# Mutating a nanobody against an XRE-family HTH domain

The target is the DNA-binding transcriptional regulator, XRE-family HTH domain, from Allisonella histaminiformans.

Target sequence: MNAKELIGEMVNERMAKGWTQYRLAKKSGISREAIAKIERGNRTPNLTTFIVLMGAMGIEIELKKESEKK

Starting nanobody, numbered sequentially rather than by an antibody scheme: EVQLVESGGGQVETGGSLRLSCQASGSISSIRSIAWFRQRPGKEREFVATIQYEDDSTTYGSSVKGRFTISRDNAKSTVYLQMNSLKPEDTAVYYCYASLRFSSSWGQGTQVTVSS

Folding the sequences together gives this model.
């Protein structure tokens, strides 16, 4: 999964929760303008920003080794 | 984890109606919301509708508001998308998406084709 795909999943989760970009901004402390640019692909977030946005929606990020099963 | 299976897709004429179903199985008690997304030919996947399990509140994408209705039947662990007044622009693969507390899950998609 690449950065574009990860950002796409972030957008999908925000939309599925029924959240506006404004609500995500309030919950995360990241400006609405920055969120809009990230979601349009006009700006790549740094790792800290991405983790903060996902955490605001209750999403934990895990590292998975490629397993021999699933 | 949660598995999602979409059904109800098919071919219909402009102005017609279809009802899609999304049946959830597995750890269904952990579901917080179910949403529909669609991917039109050559386009990125886009939001269609969502329903929140807490209060059954709903939100729709601007292109489908007033024509599509999302609803759920708890007894059958199923979420529906009633699609009325269908247009050729509604032709897409429709995906069900579950938002859980700490994860999410996608269905495999069902094709909807609206002929003119």
């Amino acid at each position: 999964m690449n950065a574009k795909e990860l950002i796409g999943e972030m957008v999908n989760e925000r939309m599925a929760k029924g959240w506006t970009q404004y609500r995500l901004a309030k919950k995360s402390g990241i400006s609405r303008e920055a969120i809009a640019k990230i979601e349009r692909g006009n700006r790549t977030p740094n790792l800290t920003t991405f983790i903060v946005l996902m955490g605001a929606m209750g999403i934990e990020i895990e590292l998975k080794k490629e397993s021999e099963k699933k | 984890e949660v598995q999602l299976v979409e059904s109800g897709g098919g071919q219909v004429e402009t102005g017609g109606s279809l009802r899609l179903s999304c049946q959830a199985s597995g750890s269904i008690s952990s579901i917080r919301s179910i949403a529909w997304f669609r991917q039109r030919p050559g386009k990125e996947r886009e939001f269609v509708a969502t329903i929140q399990y807490e209060d059954d509140s709903t939100t729709y994408g601007s292109s489908v508001k007033g024509r599509f209705t999302i609803s759920r039947d708890n007894a059958k662990s199923t979420v529906y998308l009633q699609m009325n007044s269908l247009k050729p622009e509604d032709t897409a693969v429709y995906y069900c998406y579950a938002s859980l507390r700490f994860s999410s899950s996608w269905g495999q998609g069902t094709q909807v084709t609206v002929s003119s």

Every structure here, and every verdict on whether binding rises, falls or holds, is computed rather than measured.

Step 1. In the starting nanobody, our first template, Y53 in CDR2 has no lasting contact with the target, T59 in CDR2 grazes target G18, and F102 in CDR3 rests against target E60. Might the Y53W+T59Q+F102K variant be expected to bind more poorly? Prediction: No; it should bind better, and it becomes the template. W53 still has no regular partner, but Q59 lies against target G18 and hydrogen-bonds to its backbone. K102 packs against target E60, adding a salt bridge and a hydrogen bond between their backbones. Lysine plausibly suits this acidic neighbour better than phenylalanine does, though this step alone cannot divide the credit.

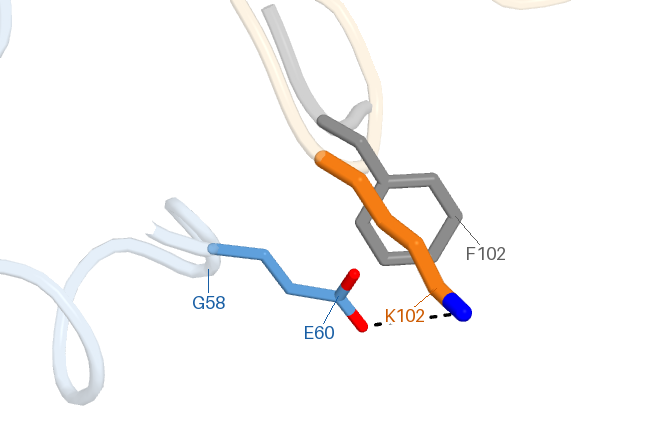
F102K beside target G58 and E60, with the old side chain gray, the new one orange and target residues blue. Dashes in these pictures mark polar contacts in a single prediction; the description keeps to bonds found in a majority of the models.

Step 2. The template's K102 holds target E60 through packing, a salt bridge and a backbone hydrogen bond. Suppose K102F were present. Would the nanobody become a poorer binder? Prediction: Yes, a far poorer one, so K102 stays. The variant has no reliably predicted position on the target. Because W53 and Q59 are unchanged, this reversal isolates the value of lysine in this template, which probably comes from its charge pairing with target E60.

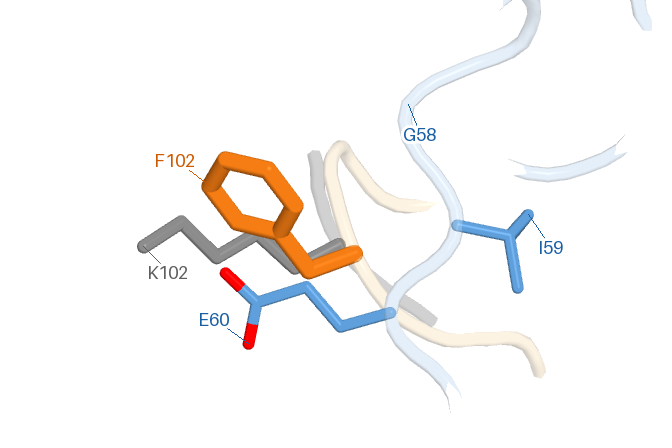
K102F laid onto the template's pose, with target G58, I59 and E60.

Step 3. Binder Q52 in CDR2 hydrogen-bonds to the backbone of target A16 and leans on target K17. In CDR3, K102 pairs with target E60 and S103 brushes target I59. What is the effect of Q52M+K102F+S103D on binding? Prediction: Strongly negative, and the template is kept. No dependable model of the complex emerges. K102F was very damaging alone and could account for this result, so we learn little about the other two mutations.

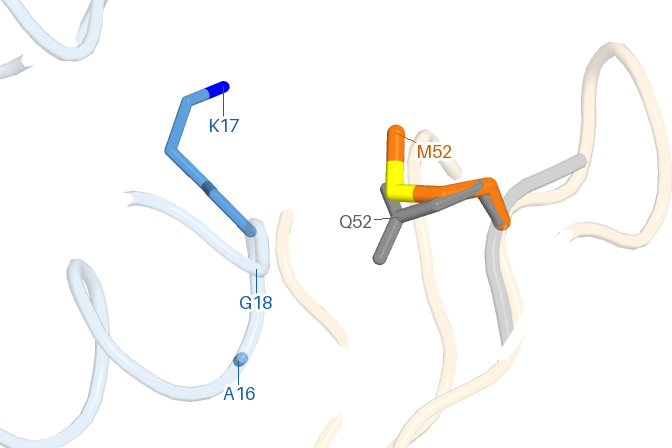
Q52M overlaid on the template's pose, with target A16, K17 and G18.

Step 4. In CDR3, S99 hydrogen-bonds to target E13, while S103 and S104 only skim target I59 and E13, respectively. Might S99K+S103T+S104L be expected to weaken binding? Prediction: Yes, much poorer binding is expected, and all three serines stay. The variant cannot be placed with confidence. Lysine near a glutamate looks attractive on charge alone, but it may be too long for a spot where serine already reaches its partner. The other mutations could also be responsible.

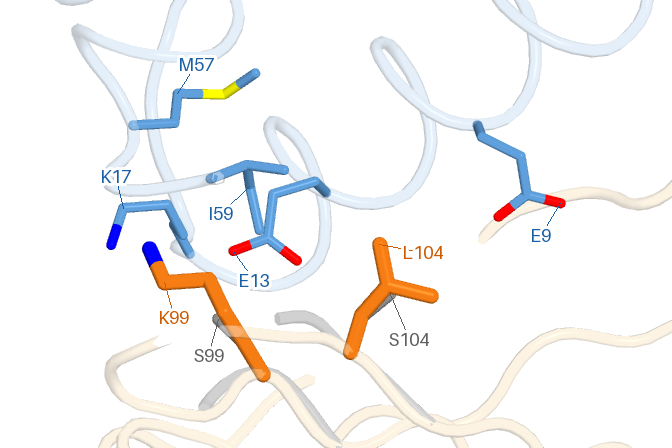
S99K and S104L laid onto the template's pose, with target E9, E13, K17, M57 and I59.

Step 5. Binder A35, in CDR1, sits against A16 in a target helix. Suppose A35R were present. Would the nanobody bind less well? Prediction: Yes, far less well, so the template keeps A35. The bound arrangement is too uncertain to show new contacts. Two alanines in contact imply a close approach between the proteins, which probably leaves no room for a long, charged arginine.

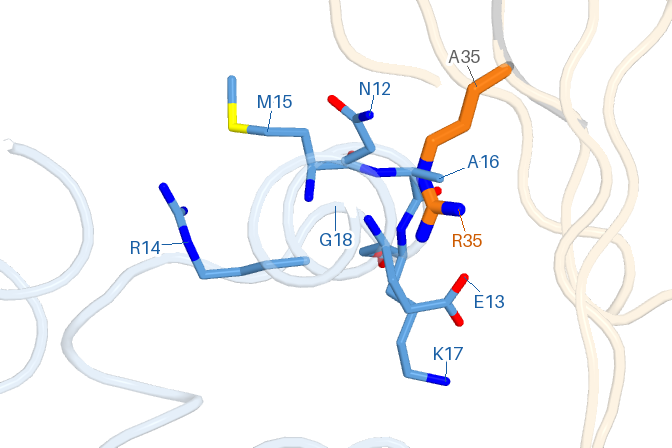
A35R superimposed on the template's pose, with target residues N12 through G18.

Step 6. Binder S99 offers a small polar side chain and a hydrogen bond to target E13. What is the effect of S99I on binding? Prediction: Negative. The template is unchanged. I99 packs against target E13, A16 and K17 without the hydrogen bond, and binder F37 gains contact with target A16. However, binder Q52 loses its packing against target K17, as does binder Y97 against target N12 and E13. The new greasy contacts apparently do not repay the lost polar bond and the disturbed neighbours.

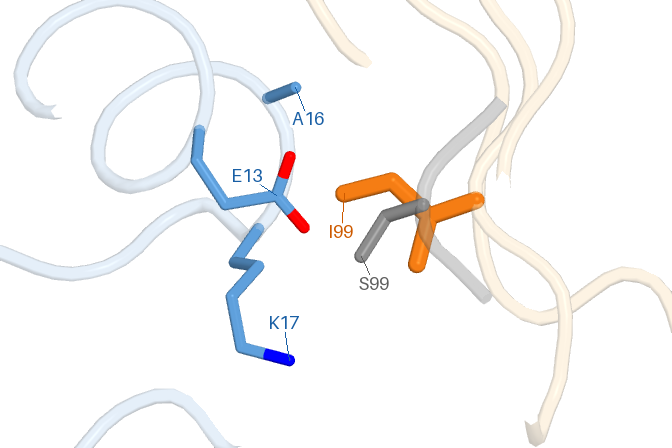
S99I with target E13, A16 and K17.

Step 7. Y97 in CDR3 lies across target N12, E13 and A16 and hydrogen-bonds to that same E13. Might the Y97E variant be expected to bind more poorly? Prediction: Yes, far more poorly, and Y97 is retained. The computation finds no convincing way to seat this variant. Glutamate gives up the broad ring that covers the helix and would bring negative charge close to target E13, and both changes are likely to hurt.

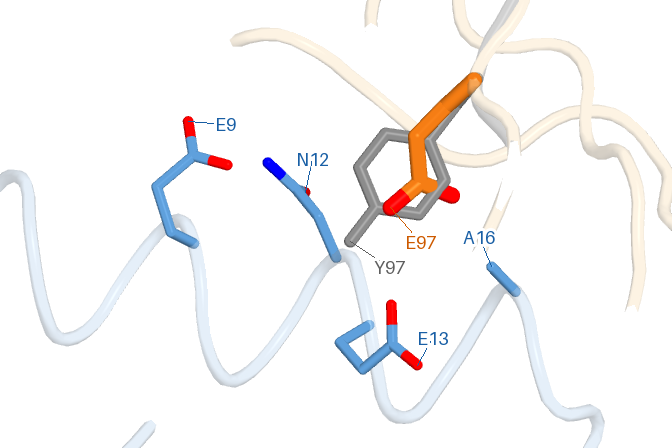
Y97E laid onto the template's pose, with target E9, N12, E13 and A16.

Step 8. Binder Q59 rests on G18, in a target loop, and hydrogen-bonds to its backbone. Suppose Q59Y were present. Would this make a poorer binder? Prediction: Yes, a much poorer one, so Q59 remains. There is no trustworthy bound structure to inspect. Glycine offers essentially only backbone, and a flexible amide can probably meet those atoms at a distance and angle that a bulky, rigid ring cannot.

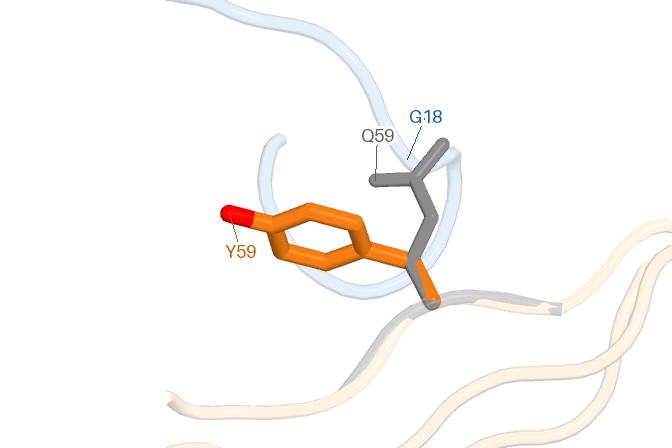
Q59Y overlaid on the template's pose, with target G18.

Step 9. Return to binder Y97, which covers target N12 and A16 and both touches and hydrogen-bonds to target E13. What does Y97Q do to binding? Prediction: The effect is strongly negative, and the template stands. Again the complex cannot be modelled reliably. Glutamine is neutral and can form hydrogen bonds, so charge repulsion cannot explain both substitutions at this position. The simpler inference is that the helix needs the broad surface of the tyrosine ring.

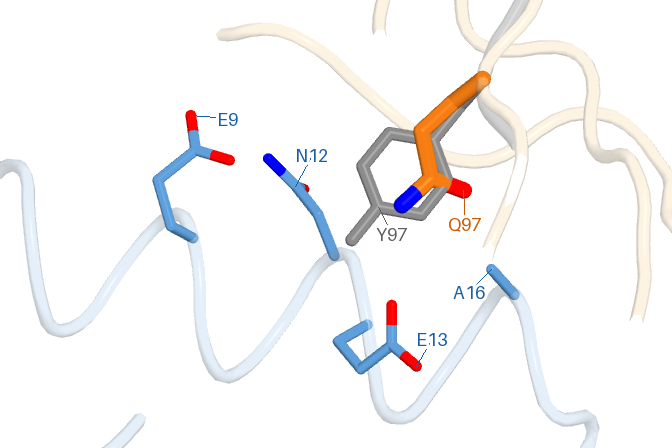
Y97Q superimposed on the template's pose, with target E9, N12, E13 and A16.

Step 10. Binder Q52 touches target K17 and hydrogen-bonds to the backbone of target A16. Might Q52E be expected to weaken binding? Prediction: Yes, greatly, and Q52 is kept. The variant's placement is uncertain, despite the apparent chance of a salt bridge with target K17. Glutamate has nearly the shape of glutamine but cannot donate a hydrogen bond to a backbone carbonyl, which may be the job this position has to do.

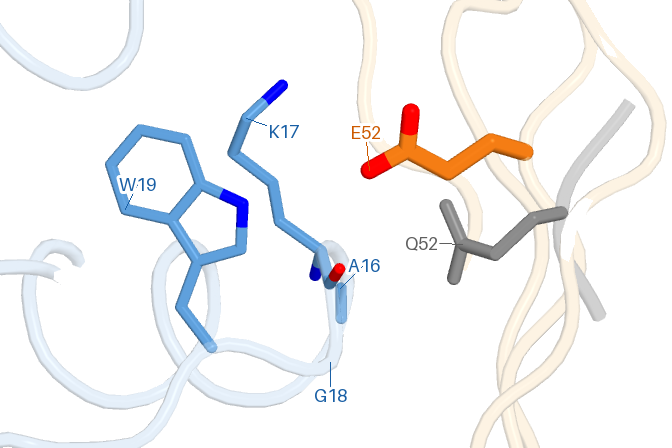
Q52E with target A16, K17, G18 and W19.

Step 11. The methyl group of binder A35 meets target A16. Suppose A35F were present. Would the nanobody become a poorer binder? Prediction: Yes, a far poorer one, and the mutation is dropped. No credible bound arrangement is found. A hydrophobic ring fares badly here, as the charged arginine did, which suggests that size is the shared problem.

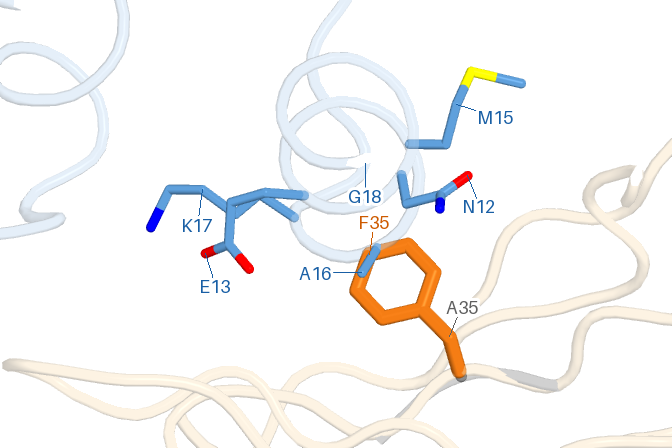
A35F laid onto the template's pose, with target N12, E13 and M15 through G18.

Step 12. S33 in CDR1 hydrogen-bonds to the backbone of target A16. What is the effect of S33H on binding? Prediction: Strongly negative, leaving the template as it is. The modelled complex is too doubtful to assign contacts. Histidine can also form hydrogen bonds, but its ring probably crowds a place where the nanobody comes close to the target backbone.

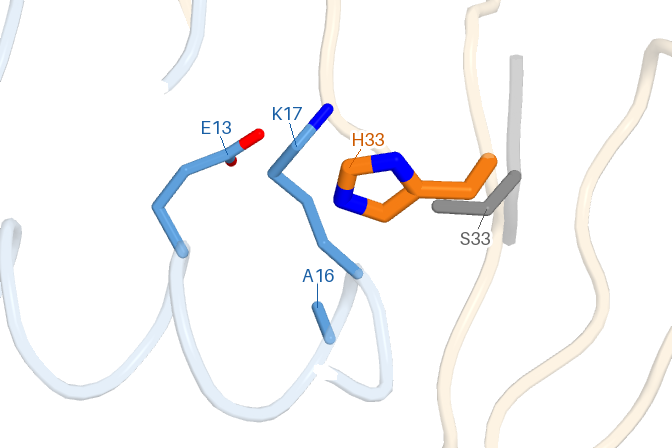
S33H with target E13, A16 and K17.

Step 13. S104 in CDR3 makes only glancing contact with target E13. Might the S104T variant be expected to bind more poorly? Prediction: No; it should bind better, and T104 joins the template. Threonine lightly touches both target E13 and target I59. It keeps the hydroxyl and adds a methyl group that might fill a little space or steady the loop, but such faint contacts do not really explain the gain.

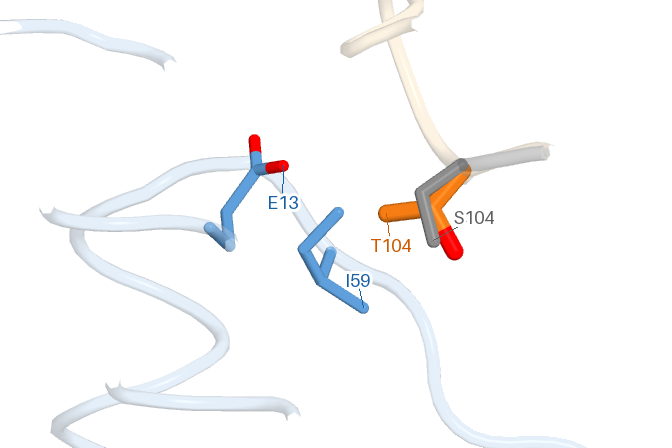
S104T with target E13 and I59.

Step 14. Consider binder S33 again, with its hydrogen bond to the backbone of target A16. Suppose S33A were present. Would this make a poorer binder? Prediction: No, a better one, and A33 is carried forward alongside T104. Alanine loses the hydrogen bond and merely grazes target A16, so the contacts do not account for the improvement. Perhaps serine's bond did not repay the cost of stripping water from its hydroxyl. Together with S33H, this suggests that smallness matters more here than hydrogen bonding.

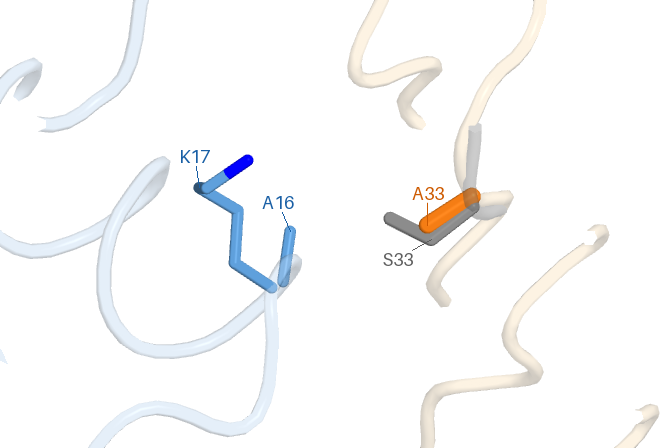
S33A with target A16 and K17.

Step 15. Binder A33 and S103 lightly touch target A16 and I59, respectively, while binder K102 has its salt bridge, packing and backbone bond with target E60. What is the effect of A33D+K102N+S103I on binding? Prediction: Strongly negative, and none of the three is adopted. The variant has no reliable placement. Aspartate may put a charge in a cramped spot, and asparagine cannot form the salt bridge, but neither effect can be separated from that of S103I.

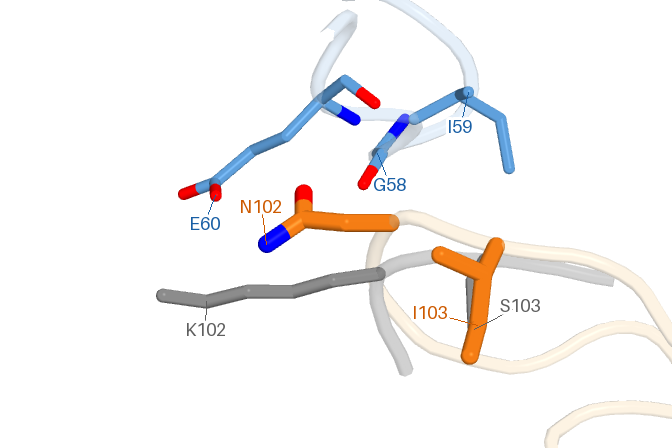
K102N and S103I overlaid on the template's pose, with target G58, I59 and E60.

Step 16. Binder Q59 both contacts target G18 and hydrogen-bonds to its backbone. Might the Q59H variant be expected to bind more poorly? Prediction: Yes, much poorer binding is expected, so glutamine stays. H59 still lies against target G18, but the hydrogen bond disappears and the nanobody shifts on the target. Read with Q59Y, this suggests that glutamine's bond helps set the nanobody's position and that a ring is a poor substitute.

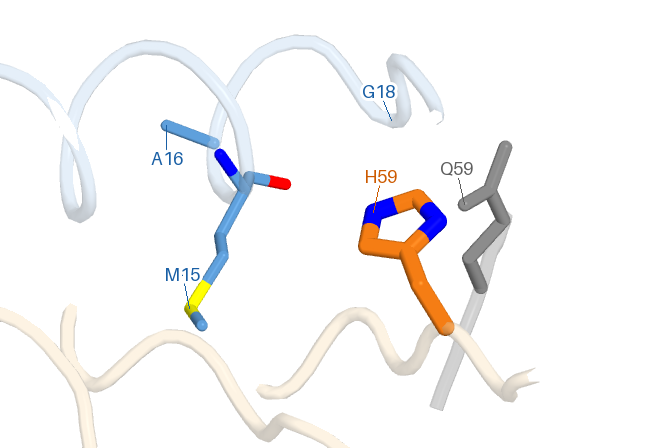
Q59H with target M15, A16 and G18.

The best design overall is the template from step 14. It carries S33A+Y53W+T59Q+F102K+S104T, has a confidently modelled interface, and is predicted to bind far better than the starting nanobody.

Final sequence: EVQLVESGGGQVETGGSLRLSCQASGSISSIRAIAWFRQRPGKEREFVATIQWEDDSTQYGSSVKGRFTISRDNAKSTVYLQMNSLKPEDTAVYYCYASLRKSTSWGQGTQVTVSS

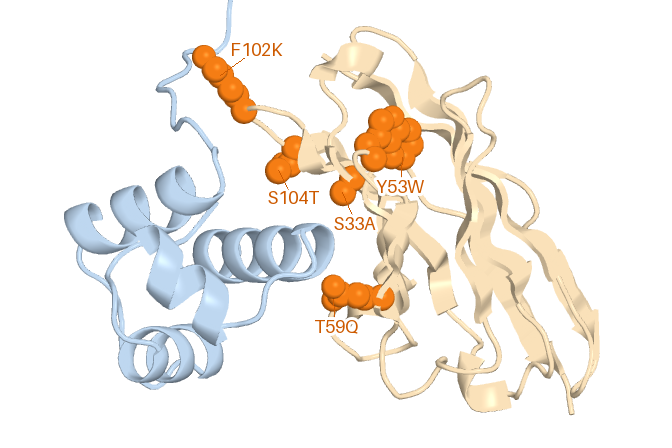
The whole final complex, with the target pale blue, the binder pale orange and the side chains that differ from the start as orange spheres.

What does this target want from a binder? The predictions favor a close fit over the target helix from E9 to K17, with polar anchors on the loop residues G18 and E60. On the helix, they favor the broad ring of binder Y97 and the small, polar S99, both hydrogen-bonded to target E13, and alanines at binder positions 33 and 35 facing target A16. Neutral glutamines at binder positions 52 and 59 suit the backbone of target A16 and G18. Lysine at 102 complements target E60, and threonine is preferred to serine at 104 for less clear reasons.

Other modelled contacts were never varied: binder T50 hydrogen-bonds to the backbone of target A16, while in the framework F37 meets target N12, F47 meets target M15, and W106 meets target E9 and N12. Binder W53 has no demonstrated role of its own.

The predictions argue against bulk at binder positions 33 and 35, a negative charge at 52, rings at 59, loss of the ring at 97, a branched hydrophobic side chain at 99, and trading the positive charge at 102 for phenylalanine.